# Mutating a minibinder against a DUF2058 protein

The target is a DUF2058 domain-containing protein from a Planctomycetota bacterium.

Target sequence: MGNLFDELKKAKLIDKKRAKQLLHEKRIEHSEQGGDTAKDKKLADKAKNFAARQEEEKQQHRSSAQAQKAASRERERRAEIRQLVASRQLGNGAAGSKRWHFRAPSGALPFLPVNDTTSRRLQVGEYAIIRDPAVTWPRYVIIPRDVALKLREVEEGAICWLA

Starting binder: QRELREIRQLAKLLLRYLRRRGGGKNAEEYAREARQLRRSIEEIESAADSKSSHSSSDEEDTVNKIIRRVYLLINRIDNESEEDKSQ

A model of the two together, with the target as the first chain:
Amino acid sequence: MGNLFDELKKAKLIDKKRAKQLLHEKRIEHSEQGGDTAKDKKLADKAKNFAARQEEEKQQHRSSAQAQKAASRERERRAEIRQLVASRQLGNGAAGSKRWHFRAPSGALPFLPVNDTTSRRLQVGEYAIIRDPAVTWPRYVIIPRDVALKLREVEEGAICWLA
Amino acid sequence: QRELREIRQLAKLLLRYLRRRGGGKNAEEYAREARQLRRSIEEIESAADSKSSHSSSDEEDTVNKIIRRVYLLINRIDNESEEDKSQ
């Protein structure tokens, strides 16, 4: 139905201009009446309250815009880390006949089948087990430590094993 | 509460692996560490029964540390090489 953003800008500009105009008219009226001190103070207090409210609204708008920008940067960082998890996760070459038990959020005692090399690296902390953040079901994958530390910074709950 | 249930499940798993690894190269070390962990679990269960826990954050950290130690021990026992076991 038209440009909502332009309508909001016009509304804000009109409100500010209307407030300034009203204050100006009141000050002129007081001056012509010969300096009624009580009326001048009441008008000045109204102008102060309006200016304070306008400044508060501007500050709230800036704070909201900064929060949106920070949220967007955080989403980008999470997406980058998820790509790193996908590209660096170990495949079938890590599998073997041994069982590596780890703590899952569900309280179950899951394990991953691992070979001897992967088992040693999990034990010393060169590898980690994480819940894959790219999917909504519980999928556990093995990633190198450096990737796990980056994932921990943004999604600590995804870390299931990190020595 | 959930942590206490997890600890009980882990203790049962730990006992199963200790029975399978009896007579191995590190069996005495595993048994010693398992007894230490069991005492720590009993202390936590006793504290929970007495309702004397005033700092939930400190108790949660202690419980999670013990859980981690139990997992470390289980994984060491379960992943011990057959050569180490047969010594």
């Amino acid at each position: 139905m038209g440009n909502l953003f332009d309508e909001l800008k016009k509304a804000k500009l009109i409100d500010k201009k209307r407030a300034k105009q009203l204050l100006h008219e009141k000050r002129i009226e007081h001056s012509e009446q010969g300096g009624d001190t009580a009326k001048d103070k009441k008008l000045a207090d109204k102008a102060k309250n309006f200016a304070a409210r306008q400044e508060e609204e501007k500050q709230q708008h800036r704070s909201s815009a900064q929060a949106q920008k920070a949220a967007s940067r955080e989403r980008e960082r999470r997406a980058e880390i998820r790509q790193l998890v996908a590209s660096r996760q170990l495949g079938n070459g890590a599998a073997g006949s041994k069982r590596w038990h780890f703590r899952a959020p569900s309280g179950a005692l899951p394990f991953l089948p691992v070979n001897d090399t992967t088992s040693r690296r999990l034990q010393v902390g060169e590898y980690a087990i994480i819940r894959d953040p790219a999917v909504t079901w519980p999928r556990y994958v093995i990633i190198p430590r450096d990737v796990a530390l980056k994932l921990r910074e943004v999604e600590e709950g995804a870390i299931c094993w990190l020595a | 509460q959930r942590e206490l249930r997890e600890i009980r499940q882990l203790a049962k798993l730990l006992l199963r692996y200790l029975r399978r690894r009896g007579g191995g190269k590190n069996a005495e070390e595993y048994a010693r560490e398992a007894r230490q962990l069991r005492r720590s679990i009993e202390e936590i269960e006793s504290a929970a029964d007495s309702k004397s826990s005033h700092s939930s954050s400190d108790e949660e950290d202690t419980v999670n540390k013990i859980i981690r130690r139990v997992y470390l021990l289980i994984n060491r026992i379960d992943n011990e090489s057959e050569e180490d076991k047969s010594q």

All structures and effects here are model predictions, untested by experiment.

## 1. Position 71

Problem: The starting binder has no reliably predicted pose. What does mutating its Tyr71 to Leu, in helix 3, do?

Solution: It is predicted to boost binding, and this design becomes the parent. Leu71 rests against target His101 and Phe102, a patch that probably prefers a nonpolar side chain to tyrosine's hydroxyl.

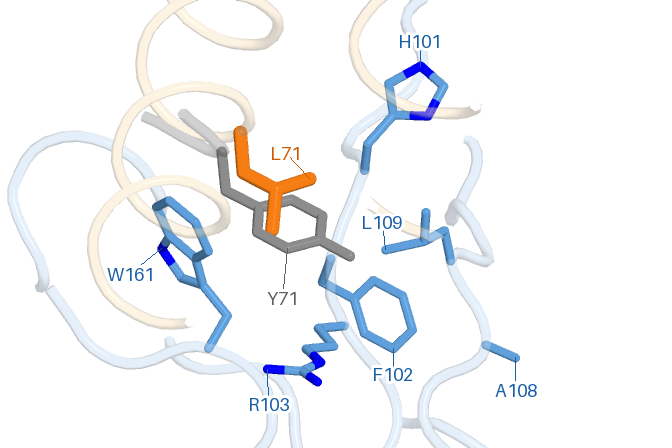
Tyr71 (gray) to Leu (orange), with target residues in blue, including His101 and Phe102. Only one of the repeated predictions is pictured each time, with dashes for its possible hydrogen bonds; some don't hold up in repeat predictions, and the text doesn't count them.

## 2. Positions 41, 46 and 71

Problem: Leu71 meets target His101 and Phe102, while Ile41 and Ser46 in helix 2 make no lasting contact. What about Ile41 to Val, Ser46 to Ala and Leu71 to Phe?

Solution: The ranking hardly moves, so the parent stays. Phe71 also reaches target Arg103 and Leu109, but the binder shifts and its Glu6 and Leu10 lose contacts, perhaps canceling the gain.

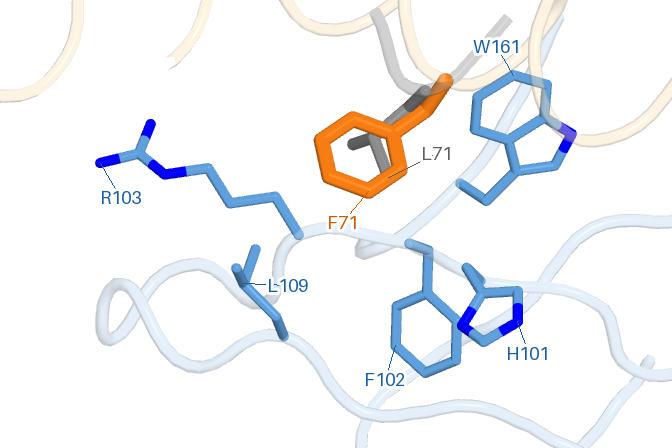
Leu71 to Phe, near target His101, Phe102, Arg103 and Leu109.

## 3. Positions 71 and 78

Problem: Leu71 covers target His101 and Phe102; Asp78 grazes target Arg99. How do Leu71 to Glu and Asp78 to Asn fare?

Solution: They rank far lower, with no dependable pose. Burying a charge against aromatic rings is the likelier cost, though Asn78 may contribute.

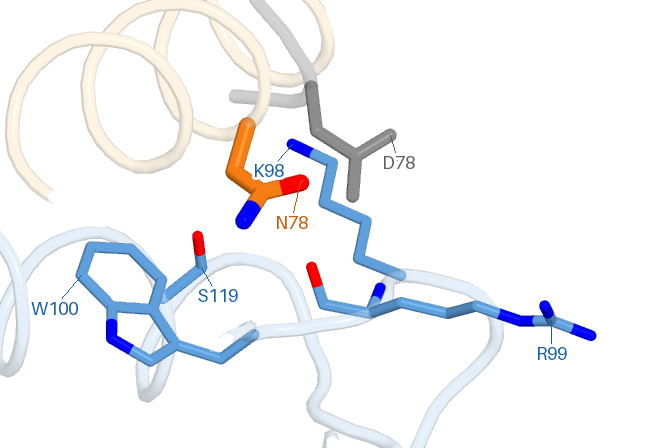
Asp78 to Asn, overlaid on the parent's pose, near target Arg99 and Trp100.

## 4. Positions 13, 67 and 72

Problem: Binder Leu13, Ile67 and Leu72 touch target His101, Arg103 and Trp161, respectively. What follows from Leu13 to Ile, Ile67 to Phe and Leu72 to Phe?

Solution: Predicted binding falls sharply, and the pose becomes uncertain. Two added rings may crowd the interface, but no single mutation can be blamed.

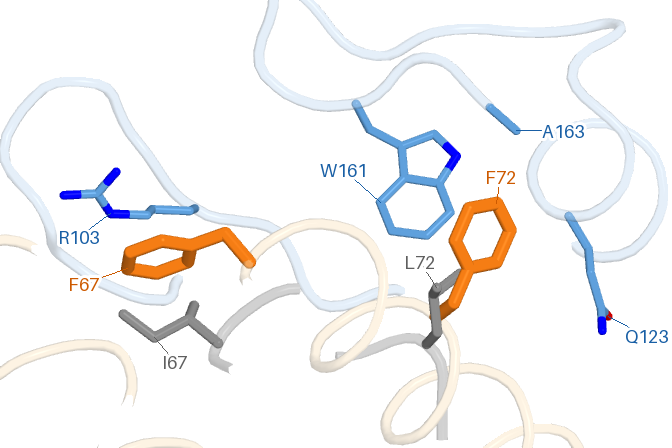
Ile67 to Phe and Leu72 to Phe, near target Arg103 and Trp161.

## 5. Positions 13, 71 and 75

Problem: Leu13 and Leu71 both touch target His101; Asn75 hydrogen-bonds to its backbone and lies against target Trp100. What of Leu13 to Ile, Leu71 to Pro and Asn75 to Gln?

Solution: This variant ranks much lower and cannot be placed confidently. Proline may distort helix 3, and the longer glutamine may miss the hydrogen bond.

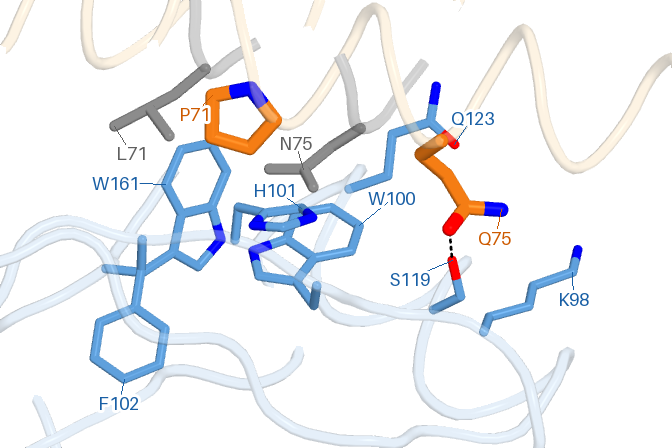
Asn75 to Gln and Leu71 to Pro, near target Trp100, His101 and Phe102.

## 6. Position 79

Problem: Asn79 hydrogen-bonds with target Lys98 and Ser119. Does Asn79 to His matter?

Solution: Predicted binding is essentially unchanged, and the parent stands. His79 touches target Lys98 and Trp100 and bonds to Ser119 and the Arg99 backbone, apparently an even exchange.

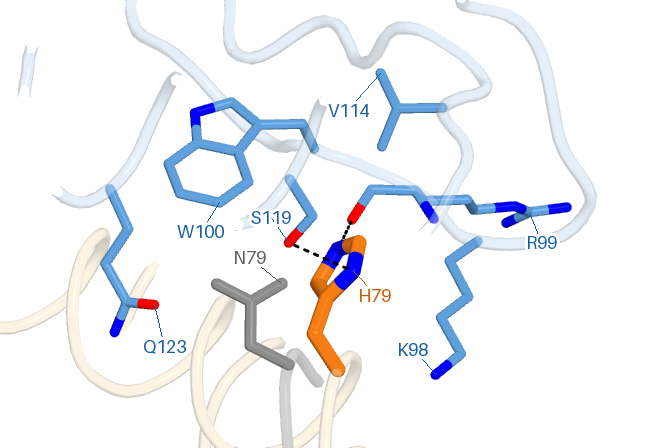
Asn79 to His, near target Lys98, Arg99, Trp100 and Ser119.

## 7. Positions 6 and 22

Problem: Glu6, in helix 1, forms a salt bridge with target Arg103 and touches Gly107; loop residue Gly22 has no steady partner. What do Glu6 to Phe and Gly22 to Arg do?

Solution: The pair ranks higher and is carried forward. Phe6 lies across target Arg103, Gly107 and Leu109, while Arg22 stays clear. Covering this loop plausibly outweighs an exposed salt bridge, though the mutations are not separated.

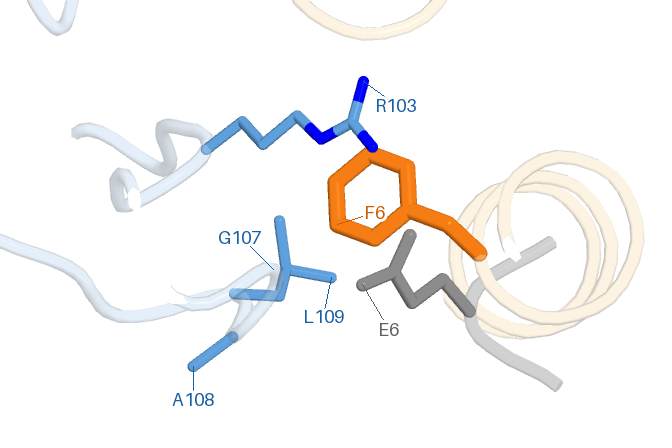
Glu6 to Phe, near target Arg103, Gly107 and Leu109.

## 8. Positions 3, 6 and 71

Problem: Glu3 brushes target Arg103, Phe6 covers that loop, and Leu71 meets target His101, Phe102 and Trp161. What happens with Glu3 to Lys, Phe6 to Ser and Leu71 to Tyr?

Solution: The ranking plunges, and no convincing pose remains. Tyr71 undoes the first round's gain; losing the Phe6 ring and putting lysine near target Arg103 may compound that.

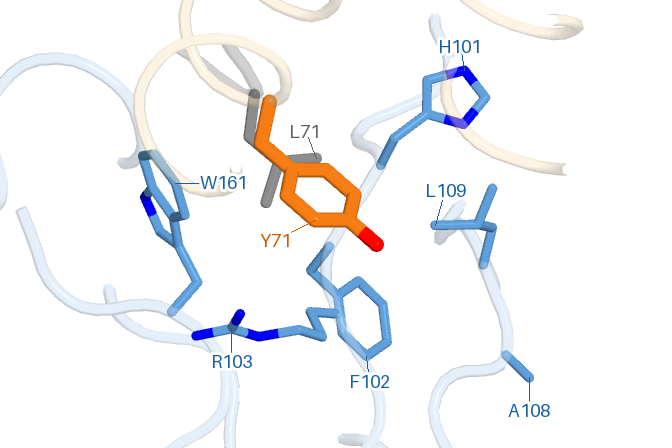
Leu71 to Tyr, near target His101, Phe102 and Trp161.

## 9. Positions 11 and 13

Problem: Ala11 makes no steady contact, while Leu13 leans on target His101. What about Ala11 to Val and Leu13 to Val?

Solution: They are predicted to diminish binding. Neither valine holds a target contact, the pose shifts, and binder Phe6 leaves target Arg103 and Gly107. Valine, a poor helix former, may unsettle helix 1.

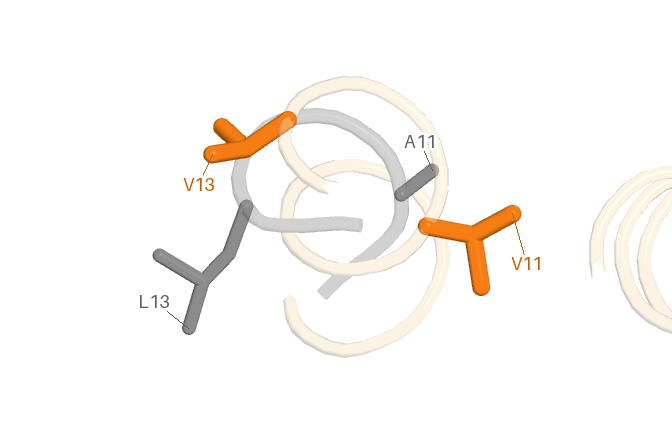
Leu13 to Val and Ala11 to Val, with the parent overlaid on the new pose and no target residue close enough to draw.

## 10. Positions 72 and 75

Problem: Leu72 contacts target Gln123 and Trp161; Asn75 bonds to the target's His101 backbone. How do Leu72 to Met and Asn75 to Thr compare?

Solution: They rank about level with the parent, which is retained. Met72 adds target Trp100 and Thr75 keeps the hydrogen bond, so both seem to preserve the needed chemistry.

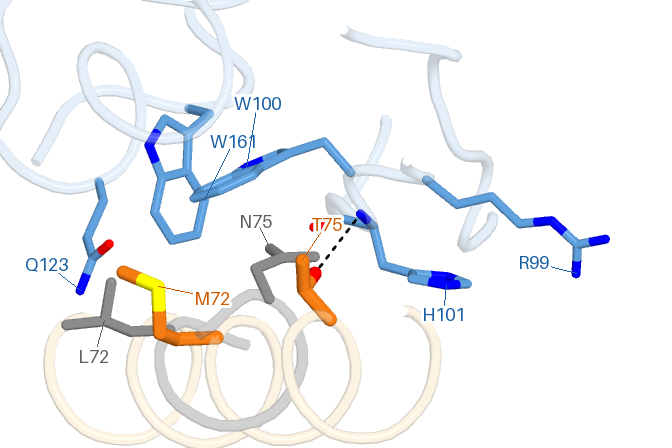
Asn75 to Thr and Leu72 to Met, near target Trp100, His101 and Trp161.

## 11. Positions 67, 71 and 75

Problem: Ile67 skims target Arg103, while Leu71 and Asn75 both engage target His101. What comes of Ile67 to Leu, Leu71 to Tyr and Asn75 to Gly?

Solution: Modeled binding drops steeply, leaving no trustworthy pose. Tyr71 is again a suspect, and glycine has no side chain to hydrogen-bond with.

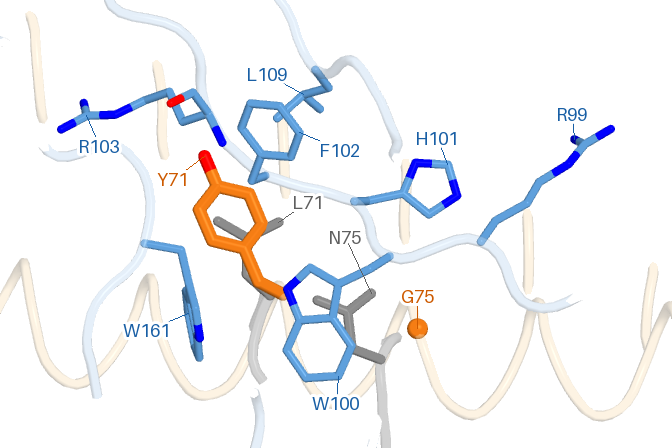
Leu71 to Tyr and Asn75 to Gly, near target Trp100, His101 and Phe102.

## 12. Positions 3, 9 and 17

Problem: Glu3 is just within reach of target Arg103, Gln9 grazes target Gly107 and Leu109, and Tyr17 hydrogen-bonds to target His101. What do Glu3 to Asp, Gln9 to Leu and Tyr17 to Phe do?

Solution: Together they are predicted to boost binding, giving a new parent. Asp3 forms a salt bridge with target Arg103, Leu9 makes no steady contact, and Phe17 scarcely meets His101, which now bonds to binder Asp78. Either new pairing could explain the gain.

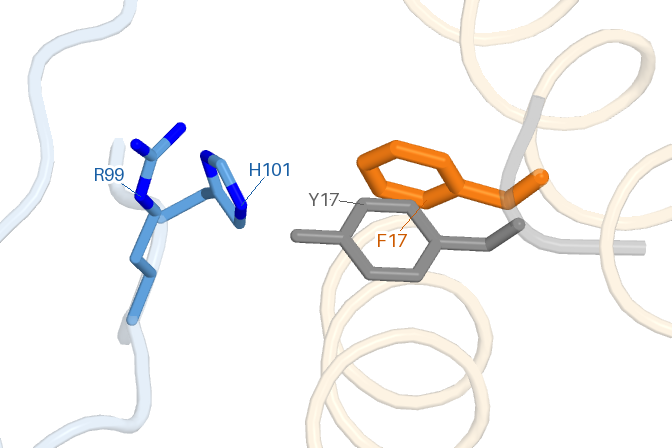
Tyr17 to Phe, near target Arg99 and His101.

## 13. Position 75

Problem: Asn75 sits against target Trp100 and His101, bonding to the latter's backbone. What does Asn75 to Gly do alone?

Solution: It ranks lower. Gly75 only brushes target Arg99 and His101. The lost packing and hydrogen bond probably matter, as may glycine's tendency to loosen helices.

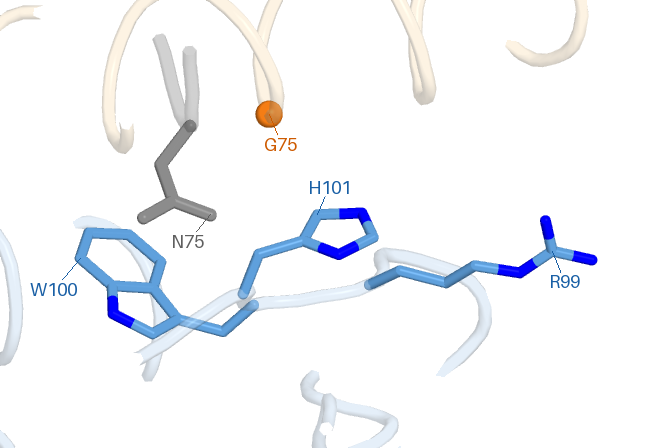
Asn75 to Gly, near target Arg99, Trp100 and His101.

## 14. Position 6

Problem: Phe6 rests on target Arg103 and Leu109. What is the effect of Phe6 to Tyr?

Solution: The mutation is predicted to diminish binding. Tyr6 keeps target Arg103 but trades Leu109 for Gly107, suggesting that the hydroxyl fits this spot poorly.

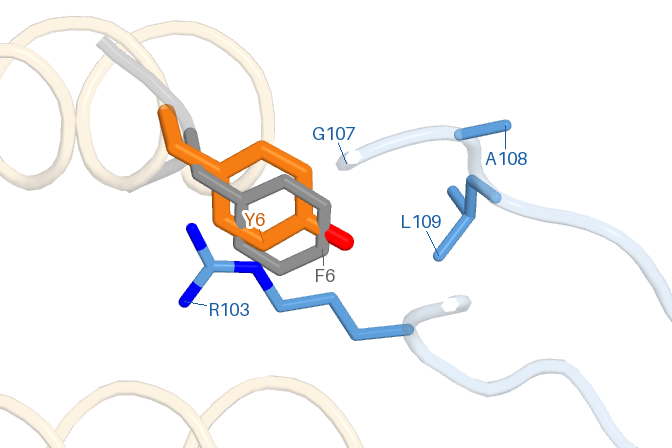
Phe6 to Tyr, near target Arg103, Gly107 and Leu109.

## 15. Positions 2, 21 and 65

Problem: Arg2 barely reaches target Arg103; Arg21 and Lys65 have no steady target partners. How do Arg2 to Pro, Arg21 to Asn and Lys65 to Asp fare?

Solution: The trio ranks higher and becomes the parent. Contacts are unchanged and do not explain why. Less positive charge may suit a site bearing lysine and arginines.

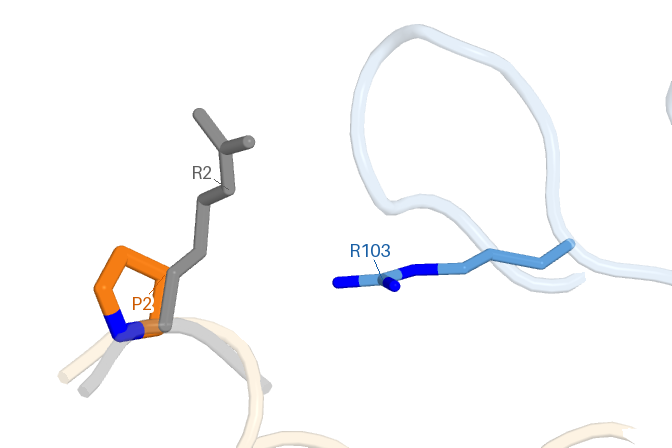
Arg2 to Pro, near target Arg103.

## 16. Positions 13 and 72

Problem: Leu13 grazes target Leu109, and Leu72 nestles among target Trp100, Gln123 and Trp161. What about Leu13 to Ala and Leu72 to Tyr?

Solution: Predicted binding is greatly diminished. Ala13 still grazes Leu109, but Tyr72 loses Trp100, and binder Arg68 leaves Trp161. The ring may fit badly, although Ala13 could also weaken the binder's own packing.

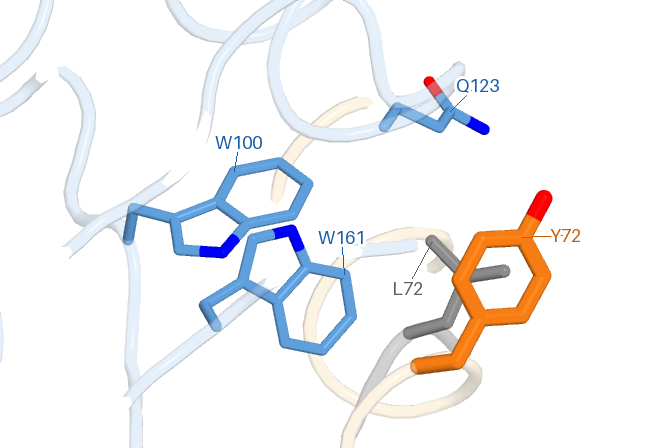
Leu72 to Tyr, near target Trp100, Gln123 and Trp161.

## 17. Positions 6 and 68

Problem: Phe6 lies on target Arg103, and Arg68 on target Trp161. What follows from Phe6 to Tyr and Arg68 to Leu?

Solution: The variant ranks lower, although both contacts persist. Tyr6 is already unfavorable alone, so the part played by Leu68 is unclear.

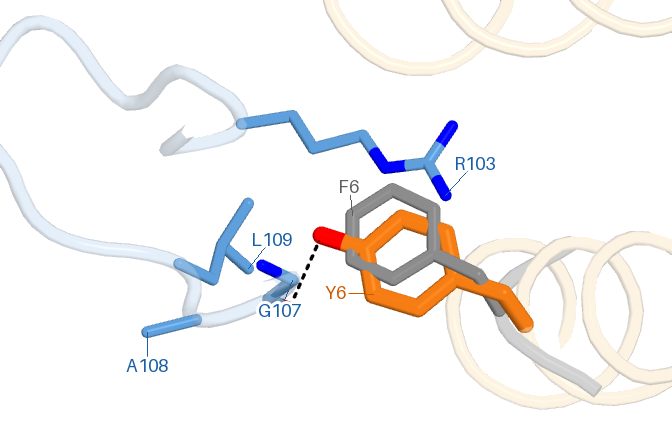
Phe6 to Tyr, near target Arg103 and Leu109.

## 18. Positions 17 and 68

Problem: Phe17 lightly touches target His101, and Arg68 packs against target Trp161. What do Phe17 to Tyr and Arg68 to Tyr do?

Solution: They are predicted to diminish binding. Tyr68 touches target Trp161 and Ala163, while Tyr17 regains the His101 hydrogen bond and binder Asp78 loses it. That swap, or losing arginine's positive charge over the tryptophan ring, may be the cost.

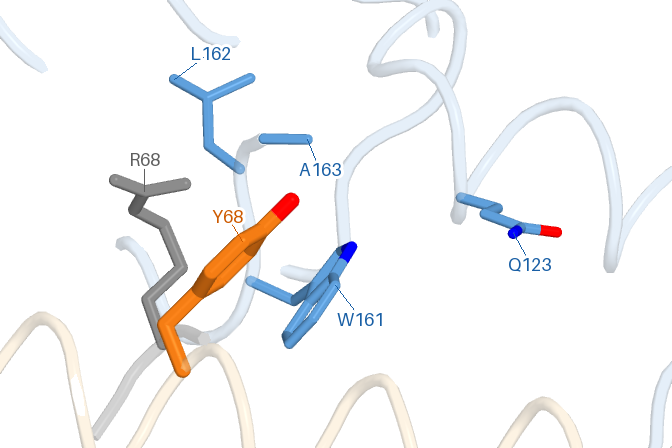
Arg68 to Tyr, near target Trp161 and Ala163.

## What this target wants

The best design combines the mutations of rounds 1, 7, 12 and 15. It ranks far higher than the start, with a confidently predicted interface.

Final binder: QPDLRFIRLLAKLLLRFLRRNRGGKNAEEYAREARQLRRSIEEIESAADSKSSHSSSDEEDTVNDIIRRVLLLINRIDNESEEDKSQ

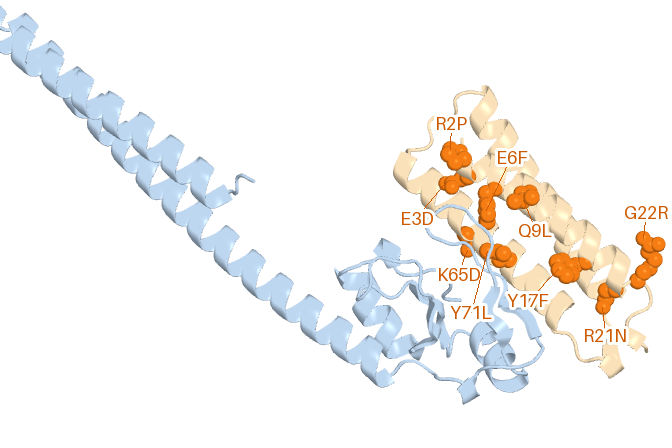
The final complex, with the target pale blue, the binder pale orange and mutated side chains as orange spheres.

The predictions favor nonpolar side chains at the center of helix 3: Leu71 against target Phe102 and Trp161, and Leu72 among target Trp100, Gln123 and Trp161. Phe71 and Met72 appear tolerated. Binder Arg68 and Arg76 flank them, resting on target Trp161 and Gln123.

Farther along, compact polar side chains are favored. Binder Asn75 bonds to the target's His101 backbone, as threonine can; Asp78 bonds to His101; and Asn79, where histidine also serves, engages target Lys98 and Arg99. In helix 1, Asp3 and Phe6 meet target Arg103, and Leu10 covers target Leu109.

The predictions argue against tyrosine at binder positions 6 and 71 and glycine at 75. Glutamate or proline at 71, aromatic rings at 72, and replacements for Leu13 or Arg68 also look risky, though these appear only alongside other mutations.